Engineering an antibody Fv against an FeS cluster biogenesis protein

The target is an FeS cluster biogenesis domain-containing protein from Candidatus Pelagibacteraceae: MNKEIKFTDKAIKQINNLLTQKDKGSFFRIAIKGGGCSGFKYDFSFDKNPKDEDLKFNNILIDKTSADLLKGSEIDYASELIGDSFKISNPQSKSSCGCGVSFSL

The starting binder is an antibody Fv with heavy-chain and light-chain variable domains: VH: QVQLVESGGGVVRPGRSLRLSCAASGFTLSDYNMNWVRQAPGKGLEWVAYIKYDGSEKYYRDSVKGRFTISRDDSKNTLYLQMNSLRTEDTAVYYCARLADDVYIDIDLQREFHVWGLGTTVTVSS VL: DIVMTQSPLSLSVTPGEPASISCRSSQSVVDDDGLNFLDWYLQKPGHSPQLLIYLDDIRASGVPDRFSGSGSGTEYTLKISRVEAEDVGVYYCMQHYDDSSTFGQGTKLEIK

In silico complex, binder last:
């Protein structure tokens, strides 16, 4: 299984841009949480409190469980007129909702 | 450990050929686009060639086009540079490298997956 | 090929003082999405090059925040706010906008 998480150049740039709008010491957290129409959802938030178990890459945080579930995923960013969003292509995902932020395992 | 190790360098006369090898360890070479970069003695870095992860696209700097061929053997986890019709200006240390593409983050190392080899020396002199 | 021109080609700096390296491209290295395909590398003496900054202004993992990149279009700058002894080496800008990547000539940074 691929041990890597791929960020497109657009995704990395957008994360960096968002962080410049936040207080110094802020991190961009990517997490998989329960909920959503398919049972799990991707959650994007800002956080100042890295934990010892987090995967930390520059100013990006991913908790250990979420990192394991994101192995082999591609994280992209679509810049549209009114609906900008991160898009995750996850090979471990079996299905997703139409919004693109909920999935099942 | 992730590592790239070049070999096959040497001293040759102009007009001769050499084949450089780059052995990858700690990662699967067929997942990545790869490059050769060279550095003449006392000079700067110079990109030489690129190959796409599936081998479908190859690009070369103009000065080596038609003389050099980049290739990969995924079963051996190895990248190659076949250098024909060598010239004195091809004298350099040759690196294989994964250059800037999309950012891959190795979960275990928690850093960007960018790697350069140790280099192998090619000397072309009469 | 896109020509990358660095200035200065050599820099001698007192520890603790700032340094600035510029890089000019012969044509724009910005794509339709506004991404700046300009990276900075450091080659320390006796070592292979290492990535410092990518996409103009994003620091690679483990790179101290005293390093910063900025620029747009054809003009880019690497700044070191406070030079340290470990910063000695040759700095290269590199474009990867088109099919053939190109490096600048390099800027050698030395300590006074």
């Amino acid at each position: 299984m691929n041990k890597e998480i791929k960020f497109t150049d657009k995704a990395i740039k957008q994360i960096n841009n968002l962080l410049t709008q936040k207080d110094k010491g802020s991190f961009f957290r990517i997490a998989i949480k329960g909920g959503g129409c398919s049972g799990f959802k991707y959650d994007f938030s800002f956080d100042k409190n890295p934990k010892d178990e987090d995967l930390k890459f520059n100013n990006i945080l991913i908790d250990k469980t979420s990192a394991d579930l994101l192995k082999g995923s591609e994280i992209d960013y679509a810049s549209e007129l009114i609906g900008d969003s991160f898009k995750i292509s996850n090979p471990q995902s079996k299905s997703s909702c139409g919004c693109g932020v909920s999935f099942s395992l | 450990q992730v590592q790239l190790v070049e070999s096959g360098g040497g001293v040759v006369r102009p007009g001769r050929s050499l084949r450089l090898s780059c052995a990858a360890s700690g990662f699967t070479l067929s997942d990545y686009n790869m490059n050769w970069v060279r550095q003449a003695p006392g000079k700067g870095l110079e990109w030489v060639a690129y190959i796409k992860y599936d081998g479908s696209e190859k690009y070369y700097r103009d000065s080596v086009k038609g003389r050099f061929t980049i290739s990969r053997d995924d079963s051996k986890n190895t990248l190659y540079l076949q250098m024909n019709s060598l010239r004195t200006e091809d004298t350099a240390v040759y690196y294989c490298a994964r250059l800037a593409d999309d950012v891959y983050i190795d979960i275990d190392l928690q850093r960007e997956f960018h790697v350069w080899g140790l280099g192998t020396t090619v000397t072309v002199s009469s | 090929d896109i020509v990358m021109t660095q200035s200065p080609l050599s820099l001698s700096v007192t520890p603790g003082e700032p340094a600035s390296i510029s890089c000019r491209s012969s044509q724009s290295v910005v794509d339709d999405d506004g991404l700046n395909f300009l990276d900075w590398y450091l080659q320390k003496p006796g070592h292979s090059p290492q990535l410092l900054i990518y996409l103009d202004d994003i620091r690679a993992s483990g790179v101290p925040d005293r390093f910063s990149g900025s620029g747009s279009g054809t003009e880019y700058t690497l700044k070191i706010s406070r030079v340290e002894a470990e910063d000695v080496g040759v700095y290269y800008c590199m474009q990867h906008y088109d099919d053939s990547s190109t490096f600048g000539q390099g800027t050698k940074l030395e300590i006074k």

The site spans two target strands, Glu4 to Phe7 and Leu55 to Phe57, and a helix bearing Asp9, Lys10, Ile12, Lys13 and Asn16. The heavy-chain CDR-H3 loop pairs with the first strand through backbone hydrogen bonds, while the light chain covers the helix. Numbering is sequential along each chain. All structures are predicted, and every verdict on binding is computed from them rather than measured.

1. The first mutant carries heavy-chain Asp31Ile, at a CDR-H1 position with no consistent target contact. The substitution is predicted to be deleterious, and the starting design remains the current lead. The mutant cannot be placed reliably on the target. Contacts do not explain the loss, though a hydrophobic side chain may suit this polar neighborhood poorly.

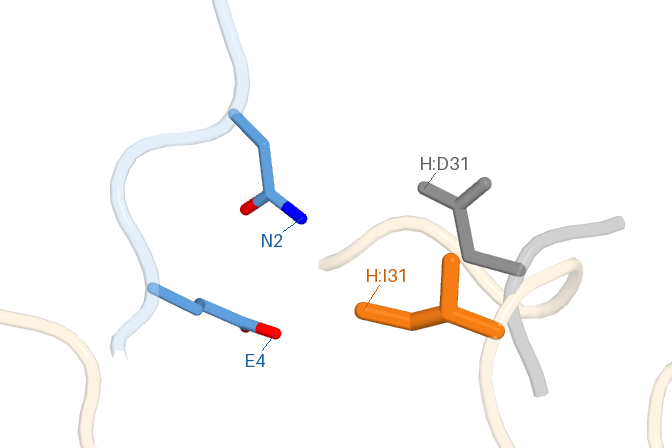
Heavy-chain Asp31Ile is shown with target Asn2 and Glu4, the old side chain in gray, the new in orange and target residues in blue. These views use one predicted model apiece and draw its polar contacts as dashes; the discussion ignores those that don't recur across predictions.

2. Heavy-chain Tyr104Phe + light-chain His96Arg alters a CDR-H3 tyrosine resting on target Lys6 and a CDR-L3 histidine with no regular partner. The result is a predicted gain, and this mutant becomes the current lead. Phe104 keeps the Lys6 contact, while Arg96 forms a salt bridge with target Asp9. Elsewhere, heavy-chain Ile107 reaches target Ala67 and light-chain Leu35 leaves target Lys13. The new charge pair is a plausible cause, but neither substitution is tested alone.

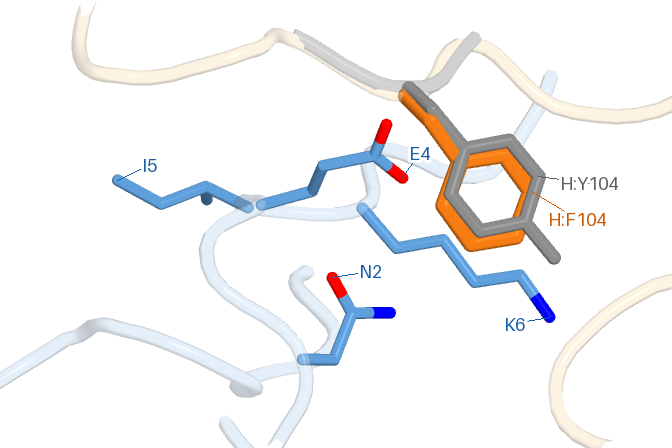
Heavy-chain Tyr104Phe appears beside target Asn2, Glu4, Ile5 and Lys6.

3. In light-chain Asp33Ile + Ile58Val, the original CDR-L1 aspartate makes a salt bridge with target Lys10, and the CDR-L2 isoleucine lies against target Ile12, Lys13 and Asn16. This mutant is expected to be a weaker binder and is set aside. Ile33 still touches Lys10 but cannot pair with its charge, and Val58 loses Lys13, although light-chain Leu35 regains it. Either lost interaction could account for the decline.

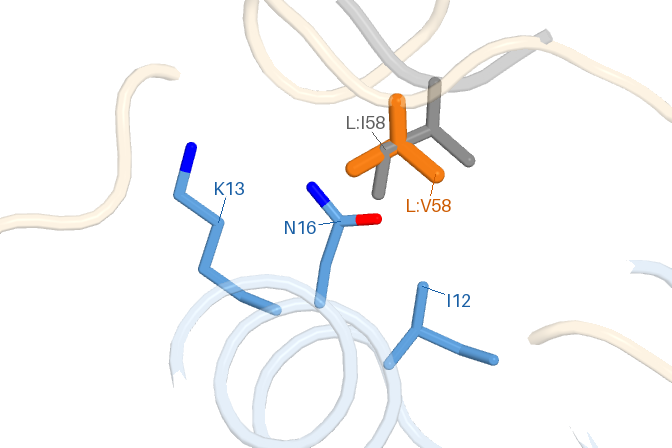
Light-chain Ile58Val is drawn with target Ile12, Lys13 and Asn16.

4. Light-chain Asp57Gln + Arg96Asn replaces two salt-bridging residues, the CDR-L2 partner of target Lys13 and the CDR-L3 partner of target Asp9. A large predicted loss follows, so the current lead stands. No dependable bound structure emerges. Neutral amides can form hydrogen bonds but offer no complementary charge, which suggests that at least one of these bridges matters.

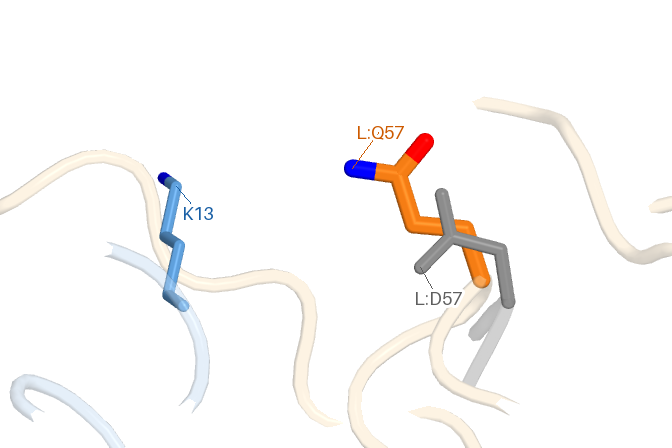
Light-chain Asp57Gln is shown near target Lys13.

5. Heavy-chain Arg98Thr + light-chain Leu35Gly changes an arginine at the base of CDR-H3, without a stable target contact, and a CDR-L1 leucine lying over target Asp9 and Lys10. The pair is computed to be strongly unfavorable and is dropped. The mutant's position on the target is uncertain. Glycine presumably gives up the packing and loosens its loop, though threonine may also disturb CDR-H3.

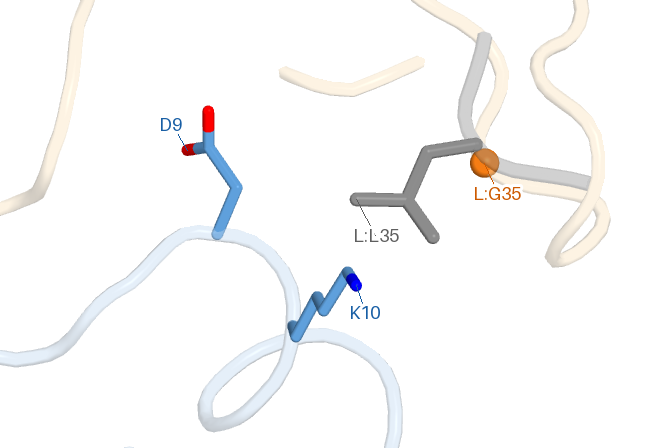
Light-chain Leu35Gly appears with target Asp9 and Lys10.

6. Heavy-chain Phe113Ile replaces a CDR-H3 ring that only grazes target Glu4. It is predicted to be highly deleterious, and phenylalanine stays. The model yields no trustworthy complex. So slight a contact cannot explain the loss; the ring may instead support the loop's shape from within the antibody.

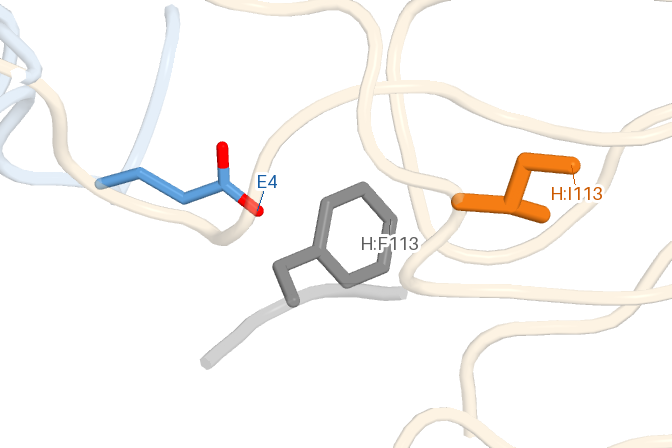
Heavy-chain Phe113Ile is superimposed on the earlier design's pose, with target Glu4.

7. Heavy-chain Phe104Leu + Arg111Lys changes two CDR-H3 residues, one resting on target Lys6 and one brushing target Phe57. The outcome is a predicted loss, and neither is kept. Leu104 touches target Glu4 and Lys6, and Lys111 remains marginal. However, heavy-chain Asp102 loses its contact with target Thr8 and its hydrogen bond to the Asp9 backbone, and heavy-chain Ile107 leaves target Ala67. Even conservative substitutions may thus shift neighboring parts of a loop.

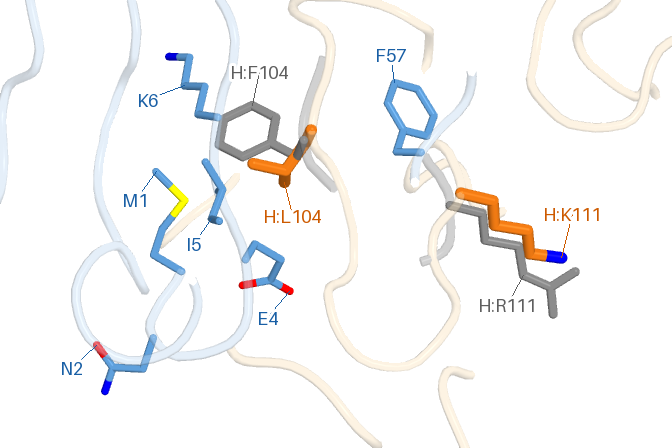
Heavy-chain Phe104Leu + Arg111Lys is drawn with target residues including Glu4, Lys6 and Phe57.

8. The next mutant is heavy-chain Ile105Asn + light-chain Arg96Asn. The isoleucine pairs backbone to backbone with target Ile5 and contacts Phe7 and Phe57, while the arginine bridges to target Asp9. A much weaker binder is expected, leaving the current lead in place. No convincing binding mode is found. A polar amide among aromatic rings and a missing salt bridge are both likely costs, but their shares cannot be separated.

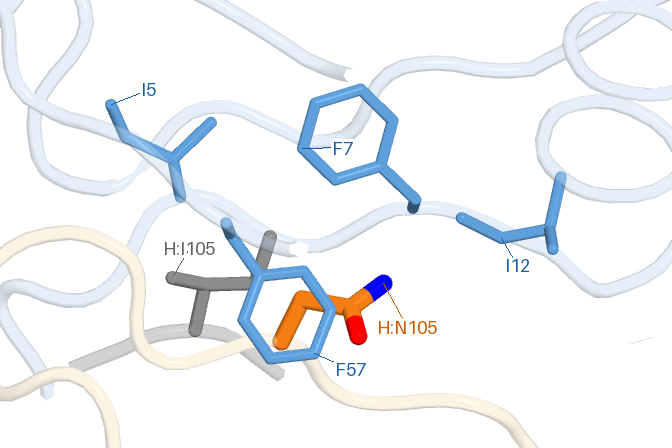
Heavy-chain Ile105Asn is shown among target Ile5, Phe7, Ile12 and Phe57.

9. Heavy-chain Arg98Tyr + Val103Leu changes the unpartnered CDR-H3 arginine and a valine that bonds to the backbone of target Phe7 and touches Ile12 and Phe57. The combination is predicted to be neutral and is not carried forward. Tyr98 finds no lasting contact, while Leu103 keeps the valine's interactions and adds packing against Phe7. Both substitutions seem tolerated, unless opposing effects cancel.

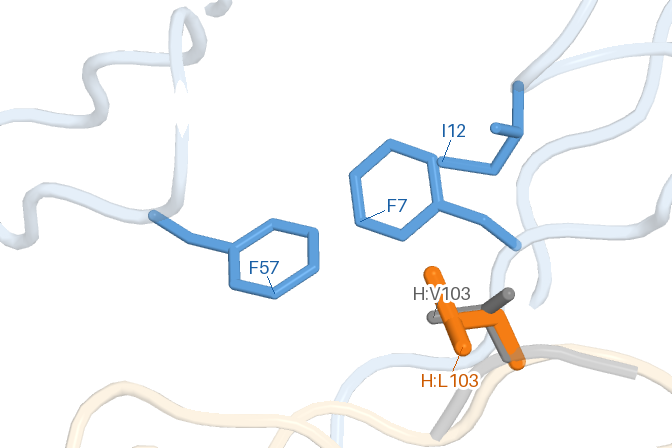
Heavy-chain Val103Leu appears with target Phe7, Ile12 and Phe57.

10. Heavy-chain Ile105Phe enlarges the CDR-H3 side chain lying against target Phe7 and Phe57. The substitution is predicted to be beneficial and joins the current lead. Phe105 retains those contacts and the backbone bond to target Ile5, and also reaches Ile12 and Asn58. Heavy-chain Glu112 gains a hydrogen bond to target Asn58. The ring probably fills this largely hydrophobic patch more completely.

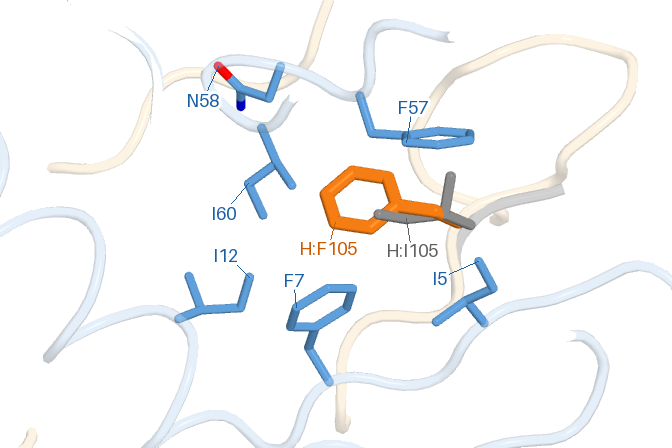
Heavy-chain Ile105Phe is drawn with target Ile5, Phe7, Ile12, Phe57, Asn58 and Ile60.

11. Light-chain Leu55Asn alters a CDR-L2 leucine that sits against target Asp9. It is computed to be very unfavorable, so leucine is retained. The complex cannot be modelled with confidence. Because the two side chains are fairly close in size, the position may depend on leucine's nonpolar surface, even beside a charged target residue.

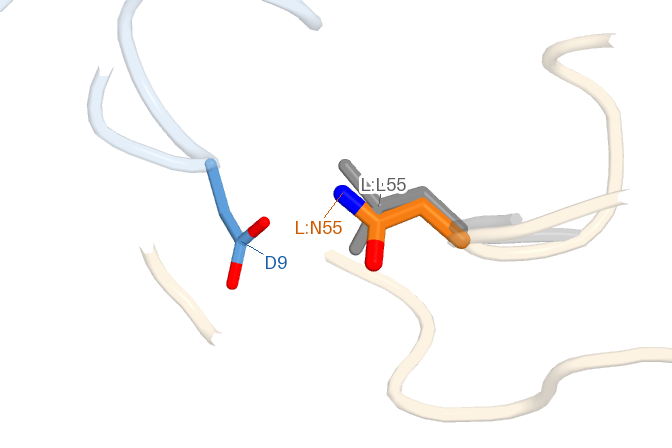
Light-chain Leu55Asn is overlaid on the earlier design's pose, with target Asp9.

12. Heavy-chain Gln110Gly removes a CDR-H3 side chain that contacts target Leu55 and Phe57 and hydrogen-bonds to the Lys56 backbone. This brings a predicted loss, and the current lead is unchanged. Gly110 only skims Lys56 and Phe57. Reduced coverage of this strand, perhaps with added loop flexibility, is the likely reason.

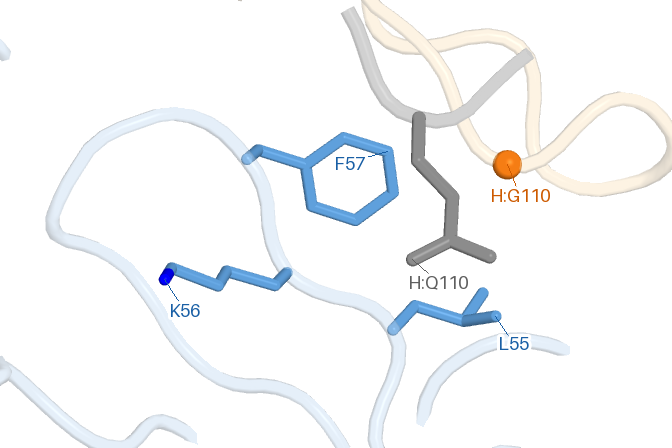
Heavy-chain Gln110Gly is shown beside target Leu55, Lys56 and Phe57.

13. Light-chain Leu55Val returns to the leucine against target Asp9. The mutant is expected to bind more weakly and is not adopted. Val55 keeps Asp9 and adds both packing and a backbone hydrogen bond to target Lys13, so the contacts do not explain the loss. Taken with the asparagine result, this suggests that both hydrophobicity and leucine's shape matter.

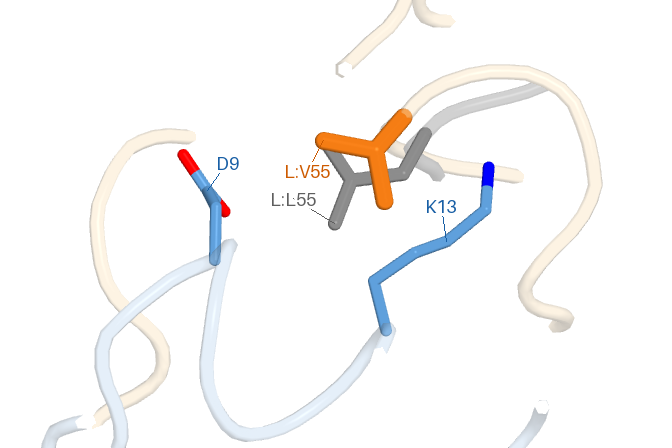
Light-chain Leu55Val appears with target Asp9 and Lys13.

14. Light-chain Ile58Leu moves a branch in the side chain that spans target Ile12, Lys13 and Asn16. The change is predicted to be deleterious, and isoleucine stays. Leu58 touches only Asn16, and neighboring light-chain Arg59 loses its backbone hydrogen bond to target Asn58. Since valine also covers less of the helix, the fit seems to require isoleucine's length and branching together.

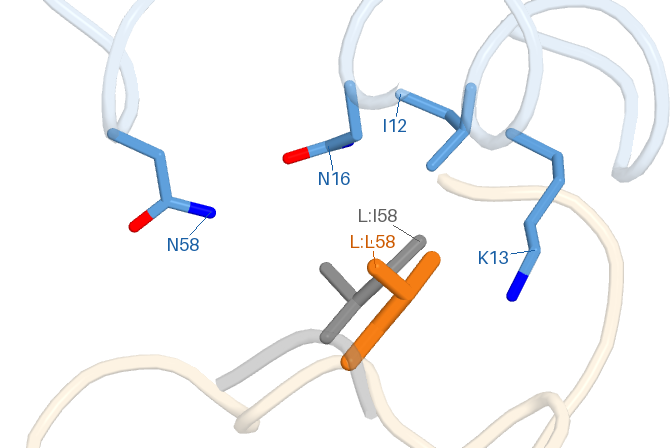
Light-chain Ile58Leu is drawn with target Ile12, Lys13, Asn16 and Asn58.

15. In heavy-chain Tyr32His + Asp102Gly, the original CDR-H1 tyrosine hydrogen-bonds to target Glu4. The CDR-H3 aspartate bridges to target Lys6, touches Thr8 and bonds to the backbone of Asp9, close to that residue's negative charge. The pair is computed to be favorable and gives the new current lead. His32 keeps the Glu4 bond, and the Gly102 backbone bonds to Asp9. Heavy-chain Arg98 and Asp101 gain salt bridges to target Glu4 and Lys6 respectively, and heavy-chain Gly26 bonds to target Lys3. In exchange, heavy-chain Phe105 leaves target Phe7, and heavy-chain Gln110 and light-chain Arg59 lose their hydrogen bonds. Relief of charge repulsion may let the loop resettle, although neither substitution is isolated.

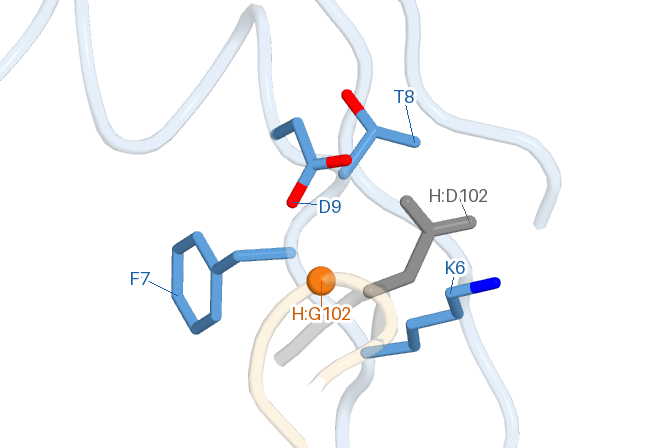
Heavy-chain Asp102Gly is shown with target Lys6, Phe7, Thr8 and Asp9.

16. Heavy-chain Gly102Arg + Asp106Gly replaces the glycine bonded to target Asp9 and a CDR-H3 aspartate that bridges to target Lys3 while lying near Glu4. The predicted loss is large, and the current lead is retained. Arg102 scarcely reaches Asp9, and Gly106 only grazes Glu4. The recently gained interactions of heavy-chain Gly26, Arg98 and Asp101 disappear, although light-chain Leu55 gains a backbone bond to target Lys13. Arginine's bulk, the missing Lys3 bridge or both may displace the loop.

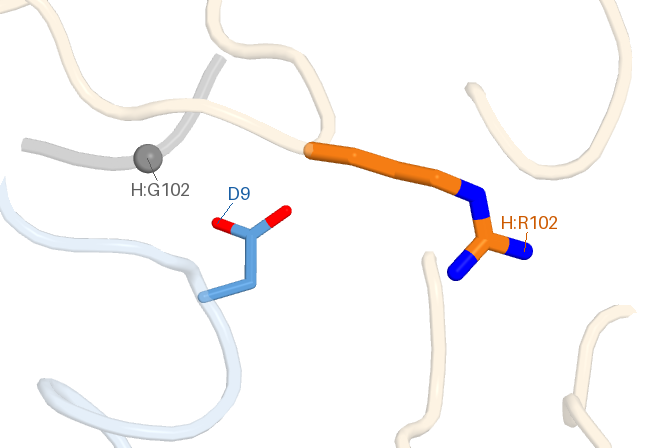
Heavy-chain Gly102Arg appears with target Asp9, the old binder superimposed on the new pose.

The best design is mutant 15, which is expected to be a much stronger binder than the starting Fv. It carries heavy-chain Tyr32His + Asp102Gly + Tyr104Phe + Ile105Phe and light-chain His96Arg: VH: QVQLVESGGGVVRPGRSLRLSCAASGFTLSDHNMNWVRQAPGKGLEWVAYIKYDGSEKYYRDSVKGRFTISRDDSKNTLYLQMNSLRTEDTAVYYCARLADGVFFDIDLQREFHVWGLGTTVTVSS VL: DIVMTQSPLSLSVTPGEPASISCRSSQSVVDDDGLNFLDWYLQKPGHSPQLLIYLDDIRASGVPDRFSGSGSGTEYTLKISRVEAEDVGVYYCMQRYDDSSTFGQGTKLEIK

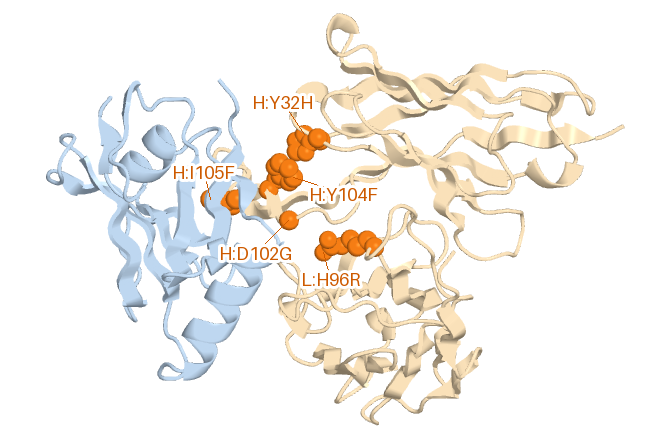
The final complex shows the target in pale blue and the binder in pale orange, with side chains that differ from the start as orange spheres.

Against this target, the predictions favor a CDR-H3 whose heavy-chain positions 103, 105 and 107 pair with the backbone of target Phe7, Ile5 and Lys3 and present hydrophobic side chains. Valine or perhaps leucine suits 103, phenylalanine is preferred at 105, and isoleucine packs broadly at 107. Heavy-chain Gln110 covers the second strand, and Phe113 appears to support the loop. Heavy-chain His32, Gly102 and Phe104 are favored in the combinations tested.

Around this core, the models favor complementary charges. Light-chain Asp33, Asp57 and Arg96 meet target Lys10, Lys13 and Asp9, while heavy-chain Arg98, Asp101 and Asp106 meet target Glu4, Lys6 and Lys3, though the evidence for each comes from paired substitutions. The target helix is best covered by light-chain Leu35, Leu55 and Ile58, and at the last two even close aliphatic relatives bring predicted losses. The predictions disfavor removing the final salt bridges, putting polar amides at hydrophobic positions, and trimming side chains that cover the target or may brace the loop.